The starting design was a 121-residue nanobody (VHH) that had no reliably predicted position on its target, a bacterial DUF4258 domain-containing protein. All structures and changes in binding described here were computed, not measured.

Target sequence: MSNAAKKLSKQVLRSSGRTAANNLAEQLFMKQVKSNPLSGAKHLKNIIMNDSRWLASKGWIKMEQTKILKNGSKVVIHFVYNTITRKTADFKFK

Starting nanobody sequence: QVQLQESGGGLEQPGGSLRLSCATSGVTRPPFDQGWYRQAPGKQRELVATFTGRRRAGYADFVEGRFTISRDNAKNTVYLQMNGLRPEDTAVYYCHALDIYDIDGRFREYWGQGTQVTVSS

Predicted structure:
Amino acid sequence: MSNAAKKLSKQVLRSSGRTAANNLAEQLFMKQVKSNPLSGAKHLKNIIMNDSRWLASKGWIKMEQTKILKNGSKVVIHFVYNTITRKTADFKFK
Amino acid sequence: QVQLQESGGGLEQPGGSLRLSCATSGVTRPPFDQGWYRQAPGKQRELVATFTGRRRAGYADFVEGRFTISRDNAKNTVYLQMNGLRPEDTAVYYCHALDIYDIDGRFREYWGQGTQVTVSS
């Protein structure tokens, strides 16, 4: 592989977004989402599923949970859901 | 409002067969995903079979080719044909649907009340 192709391959495989919570509100919301991810989640239909771990051909779709905090700020969590295996993975703040 | 009603459970001998039915009401088209889960006493609920729209069946490894999920679109009914039953298949079987509510684009989960399957040892 050329250096450019290797760099692009790494970029394709890297998750976008962060996994660490910045505050207690985010920490609690992530815990809630992981315990009950699908209820109320939005399917992000316009997302291209080109990460080799989460290919659409393997049943993966991108999902979103959103919470509006008391101060009006918004916490967004993305994850992937497999419609064949019913597994969830790759939970991240956006 | 979407509602799910299971039927077809009962008592069987090892090696026997049962056909579970899940009638879905309150929809104009099949839910986004449908499937069957089971829960034995003292165990967590686990996926048995899934049916994505009208296209693709998926099965848990323990099914080992013994169960078949299918759908009758005219009746809005999903079936689980269970052959080669074993005592380990004894559980409450639940129908599950995941559907999208068009106005807000969010998924809604629906569960049936469950139907008991008992396979004698």

Residues are numbered sequentially along each chain rather than by an antibody scheme. All mutations were in the nanobody, and each mutant was made from and compared with the best design so far, called the current lead.

## Mutant 1: R106T

R106T replaced a long, positive CDR3 side chain, which had no assignable contacts, with a short polar one. Following this mutation, the complex was predicted to be less stable. The binder's position remained uncertain, leaving no structural explanation.

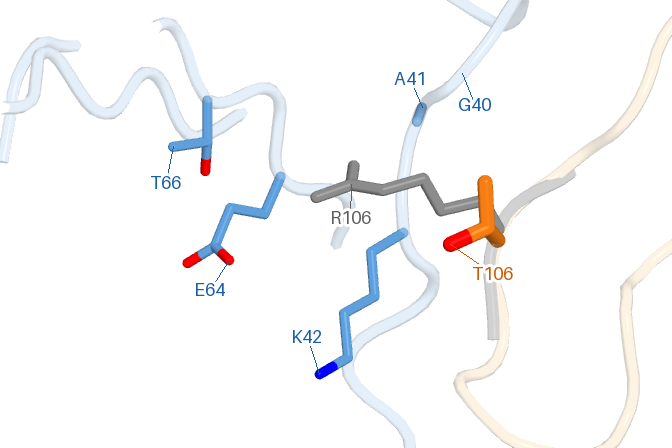
R106T is shown near the target's Gly40, Ala41 and Lys42, with the old side chain gray, the new one orange and target residues blue. Only one of the repeated predictions is pictured each time, with dashes for its possible hydrogen bonds; a bond that most other predictions lack is treated as absent in the text.

## Mutant 2: Q34A

Q34A trimmed a CDR1 glutamine with no established partner to alanine. Relative to the current lead, it seemed in the model to disfavor complex formation. No dependable pose emerged to show whether the amide had served the interface or the nanobody's own fold.

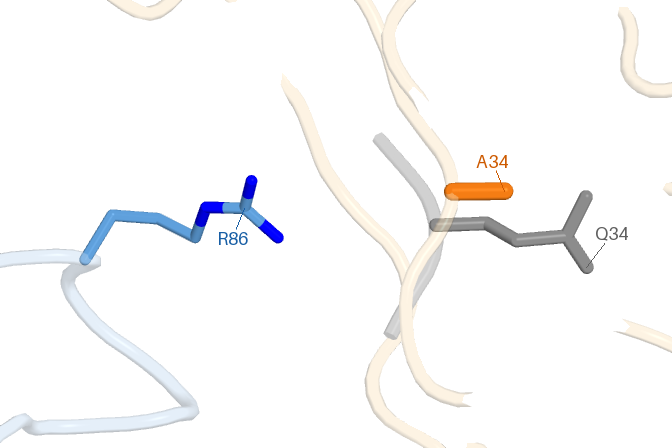
Q34A is shown with the target's Arg86.

## Mutant 3: F32Y

F32Y added a hydroxyl to a CDR1 ring whose contacts were also undefined. With it, the predicted hold on the target loosened. Burying a hydroxyl without a partner is costly, but the placement was too uncertain to establish that cause.

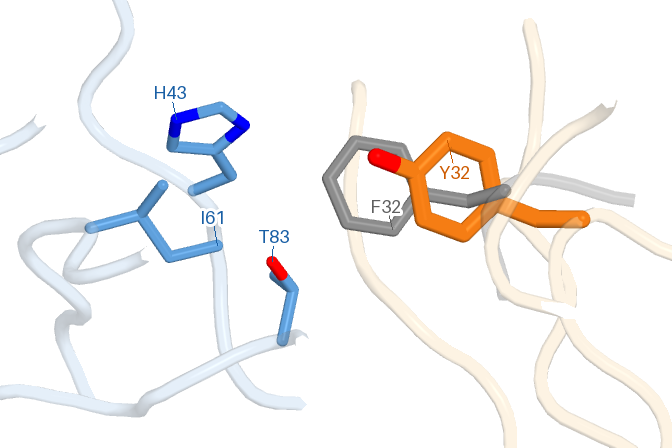
F32Y is shown with the target's His43, Ile61 and Thr83.

## Mutant 4: R106F

R106F exchanged the still unplaced CDR3 arginine for an aromatic residue. The resulting complex was computed to be less stable, and again lacked a settled arrangement. A large hydrophobic ring was apparently no substitute for arginine.

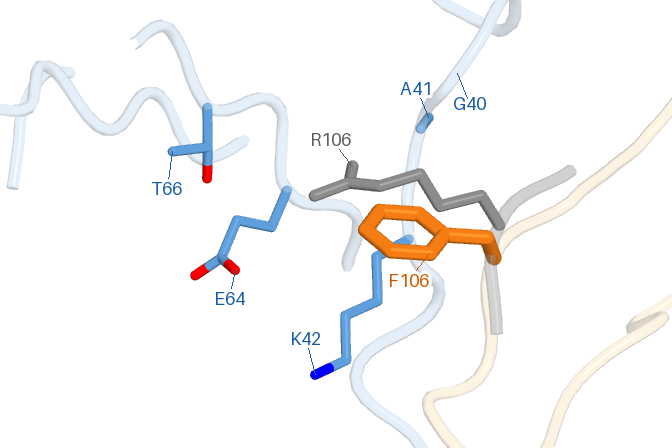
R106F is shown with the target's Gly40, Ala41, Lys42, Glu64 and Thr66.

## Mutant 5: R106L

R106L put a branched aliphatic side chain at the same position. This was predicted to disfavor complex formation, and docking stayed unresolved. Polar, aromatic and aliphatic replacements had all fallen short, suggesting that arginine's charge or reach mattered.

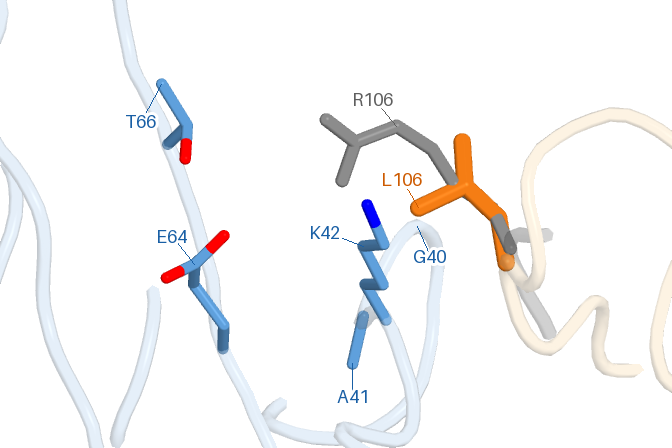
R106L is shown with the target's Gly40, Ala41, Lys42, Glu64 and Thr66.

## Mutant 6: L98K

L98K introduced a positive charge at a CDR3 leucine with no known contacts. The binder's modelled hold loosened. Loss of hydrophobic packing was a possible cause, although no trustworthy pose supported it.

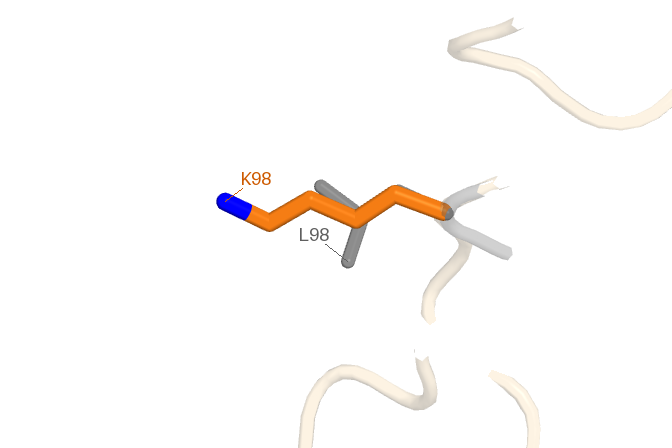
L98K is shown with the old binder laid onto the new pose and no target residue close enough to draw.

## Mutant 7: I103R

I103R turned a hydrophobic CDR3 residue, likewise without defined partners, into a charged one. Following this mutation, the predicted complex was far more stable, and the mutant became the current lead.

The binder now had a discernible pose, yet Arg103 made no persistent contact with the target. The contacts therefore did not explain the gain; arginine may have suited an exposed position better or altered the loop's conformation.

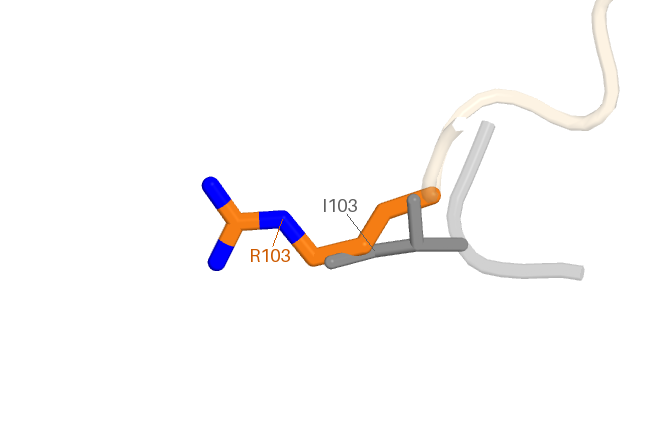
I103R is shown with no target residue close enough to draw.

## Mutant 8: D33V, T52N and G105L

This mutant combined D33V in CDR1, T52N in CDR2 and G105L in CDR3. Asp33 had hydrogen-bonded to the target's Tyr81 and formed a salt bridge with its Arg86, against which it also packed. Thr52 had rested on the target's Thr83, while Gly105 had grazed its Ala41 and Lys42.

Relative to the current lead, the combination was predicted to disfavor complex formation strongly. The defined pose disappeared. Removal of the salt bridge was a plausible cause, but the three effects could not be separated.

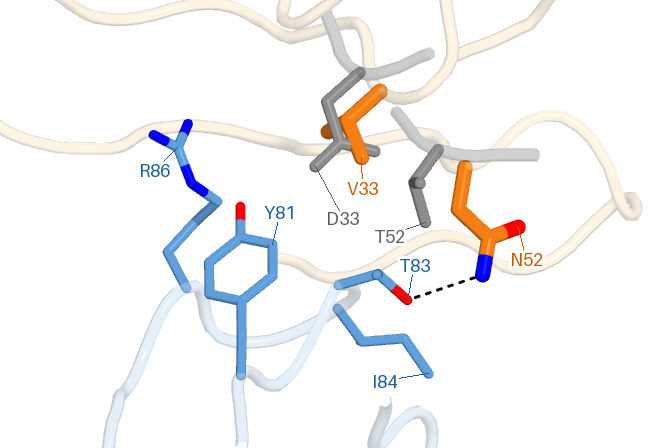
D33V and T52N are shown with the target's Tyr81, Thr83, Ile84 and Arg86.

## Mutant 9: A57K

A57K lengthened a CDR2 alanine that had only brushed the target's Ile84. With this mutation, the computed hold tightened greatly, and the new lead carried it alongside I103R.

Lys57 itself still only brushed Ile84. Elsewhere, the binder's Asp33, Leu47 and Thr50 gained packing against the target's Tyr81, Thr85 and Ile84, respectively. The benefit was thus probably indirect, arising from closer seating of the surrounding surface.

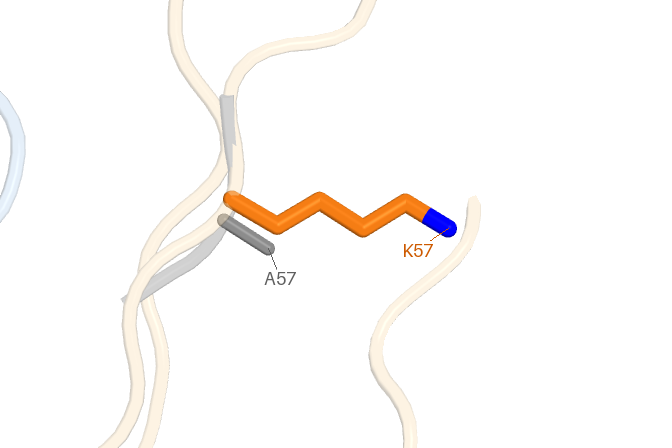
A57K is shown with no target residue near enough to appear.

## Mutant 10: D33V

D33V was next made alone. Asp33 had packed against the target's Tyr81 and Arg86, hydrogen-bonding to the first and pairing with the charge of the second. Following the mutation, the complex was predicted to be far less stable.

The binder could no longer be placed reliably. Valine can supply neither polar interaction, so the carboxylate appeared to be an anchor in this background.

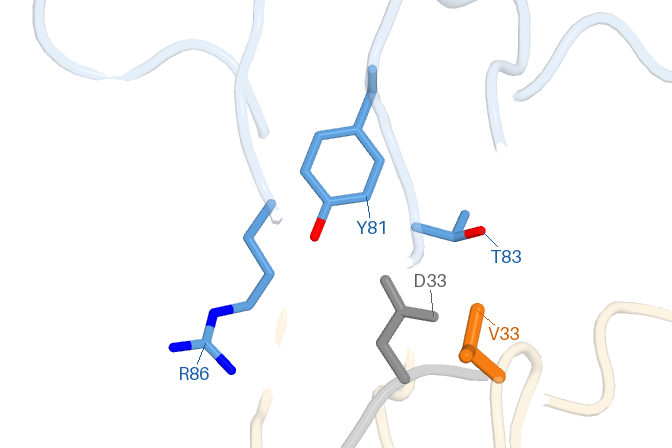
D33V is shown with the target's Tyr81, Thr83 and Arg86.

## Mutant 11: R56D, D99F and R106I

R56D reversed the charge of a CDR2 residue lying against the target's Ile84, and D99F replaced a CDR3 aspartate with no lasting target contact. R106I removed an arginine that had packed on the target's Gly40 and Lys42 and hydrogen-bonded to the Gly40 backbone.

In the model, the set strongly disfavored complex formation, and no clear pose survived. Losing two arginines that touched the target could have contributed, as could a reshaping of CDR3 by Phe99.

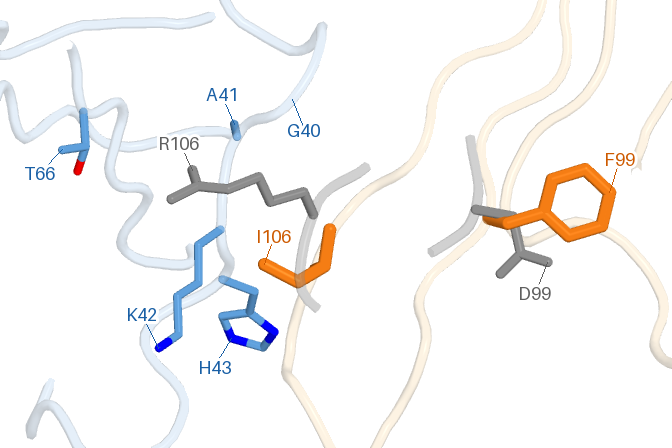
R106I and D99F are shown with the target's Gly40, Ala41, Lys42, His43 and Thr66.

## Mutant 12: T50K

T50K altered a CDR2 threonine that had hydrogen-bonded to the backbone of the target's Ile84 and packed against its Ile84 and Arg86. With lysine there, the predicted hold loosened greatly.

The pose became indeterminate. A long cationic side chain probably fitted poorly where a compact hydroxyl-bearing one had met the backbone, and it may also have been repelled by Arg86.

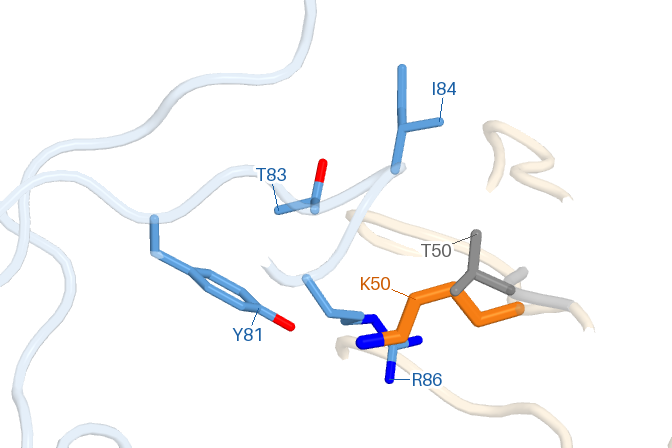
T50K is shown laid onto the earlier design's pose, with the target's Tyr81, Thr83, Ile84 and Arg86.

## Mutant 13: T52N, R56D and R106I

Here T52N accompanied R56D and R106I. Thr52 had packed on the target's Thr83 and hydrogen-bonded to its backbone. Arg56 had lain against the target's Ile84, and Arg106 against its Gly40 and Lys42, with a hydrogen bond to Gly40. Following these mutations, the computed complex was less stable.

All three replacements kept their packing partners, and Asn52 hydrogen-bonded to Thr83, but Ile106 could not bond to Gly40. The binder's Asp33 shifted toward the target's Thr83 and lost its salt bridge with Arg86. New contacts from the binder's Arg54 and Glu109 to the target's Ala56 and Ser39, respectively, apparently did not offset these polar losses.

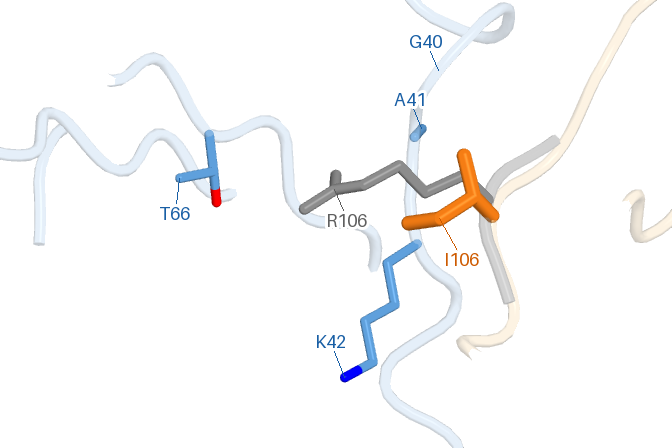
R106I is shown with the target's Gly40, Ala41, Lys42 and Thr66.

## Mutant 14: D33L, F51E and H96Y

D33L removed the aspartate bound to the target's Tyr81 and Arg86. F51E in CDR2 and H96Y in CDR3 changed residues that had only skimmed Arg86. Relative to the current lead, the three were predicted to disfavor complex formation strongly.

Leu33 packed on the target's Thr83, Tyr96 lightly touched its Leu38 and Arg86, and Glu51 found no regular partner. Arg86 lost a hydrogen bond to the binder's Gln34 backbone but gained one to its Tyr37, plus a salt bridge with its Glu109. In CDR2, Thr50 lost packing and Thr52 a hydrogen bond. Glu51 may have disturbed that loop, although no mutation could be singled out.

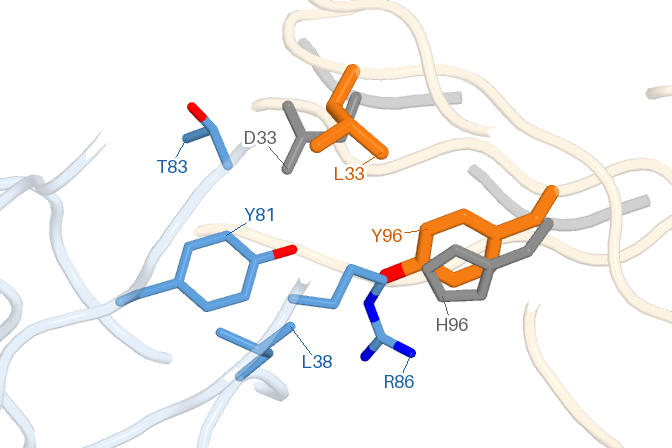
D33L and H96Y are shown with the target's Leu38, Tyr81, Thr83 and Arg86.

## Mutant 15: D33V, G35T and G53Y

D33V again removed the carboxylate that engaged the target's Tyr81 and Arg86. It was joined by G35T, at a CDR1 glycine in marginal contact with Arg86, and G53Y, at a CDR2 glycine with no steady partner. With these mutations, the predicted hold tightened, and all three entered the current lead.

Val33 packed on the target's Thr83 and Thr35 on its Arg86, while Tyr53 grazed its His43, Ile61 and Thr83. The binder's Tyr37 gained a hydrogen bond to Arg86, its Arg56 bonded to the backbone of the target's Ser57, and its Thr52 gained packing on the target's Ile84. Hydrogen bonds from the binder's Gln34 and Thr52 were lost, as was Thr50's packing on Arg86.

Because D33V alone had been so damaging, one or both glycine replacements evidently compensated. Thr35 may have helped to support Arg86 in its new surroundings, but its contribution was not isolated from that of Tyr53.

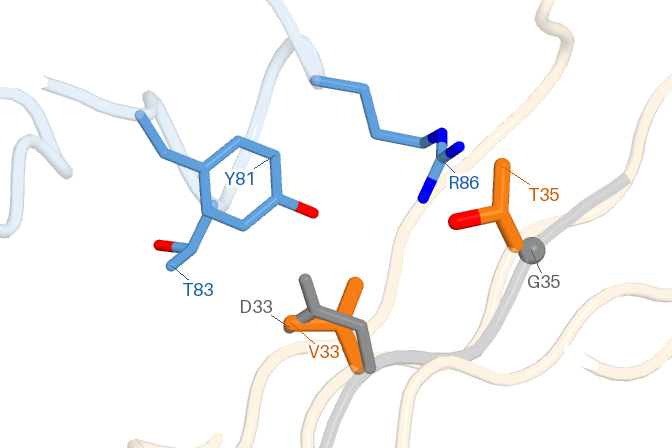
D33V and G35T are shown with the target's Tyr81, Thr83 and Arg86.

## Mutant 16: R106L

R106L was revisited in this lead, where Arg106 packed on the target's Gly40 and Lys42. Following the mutation, the complex was predicted to be less stable.

Leu106 retained both contacts. The binder's Phe107 gained packing on the target's Ala41, whereas its Phe32 lost packing on the target's His43. These small shifts did not clearly explain the decline, which again suggested a role for arginine's length or charge.

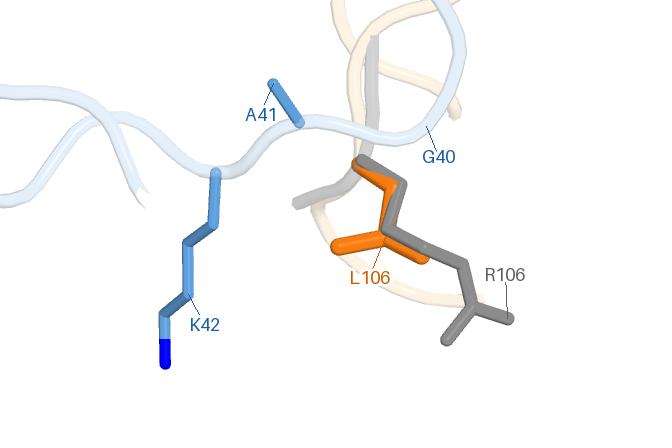
R106L is shown with the target's Gly40, Ala41 and Lys42.

## What the predictions favored

The best design was mutant 15, carrying D33V, G35T, G53Y, A57K and I103R. Its interface was modelled with confidence, and its predicted binding was far better than at the start.

Final nanobody sequence: QVQLQESGGGLEQPGGSLRLSCATSGVTRPPFVQTWYRQAPGKQRELVATFTYRRRKGYADFVEGRFTISRDNAKNTVYLQMNGLRPEDTAVYYCHALDIYDRDGRFREYWGQGTQVTVSS

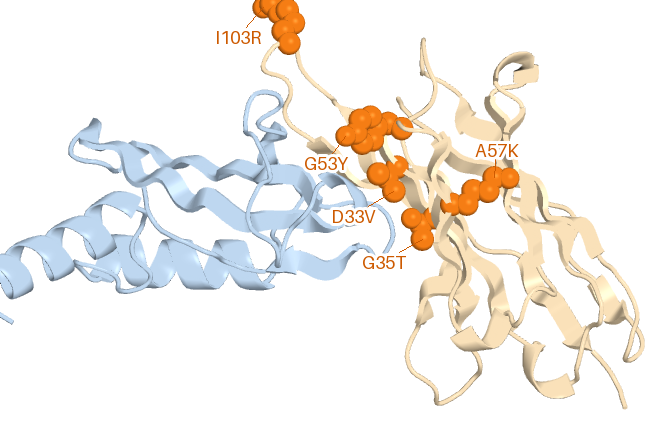
The whole final complex is shown with the target pale blue, the binder pale orange and side chains that differ from the start as orange spheres.

The predictions favored a binder that surrounded the target's Arg86 with packing and polar partners. Thr35 and framework Leu47 packed against it, framework Tyr37 supplied a hydrogen bond, and Glu109 supplied the counter-charge. The target's neighboring Thr83 and Ile84 suited compact side chains, namely Val33, Thr50 and Thr52, with Thr50 also bonding to the backbone. Arg56 packed on Ile84 and bonded to the backbone of the target's Ser57.

The target's strand from Gly40 to His43 was held through main-chain hydrogen bonds from the binder's Asp104 and Phe107, with Arg106 packed alongside. Hydrophobic side chains completed the interface: Phe32 on the target's His43 and Ile61, Phe107 on its His43 and Met63, and Leu98 on its Leu38 and Tyr81. Lys57 and Arg103 were strongly favored despite making little or no direct contact.

The predictions argued against lysine at binder positions 50 and 98, tyrosine at 32, alanine at 34 and every tested replacement of Arg106. Removing Asp33 was favorable only together with G35T and G53Y, in a design that gave the target's Arg86 other partners.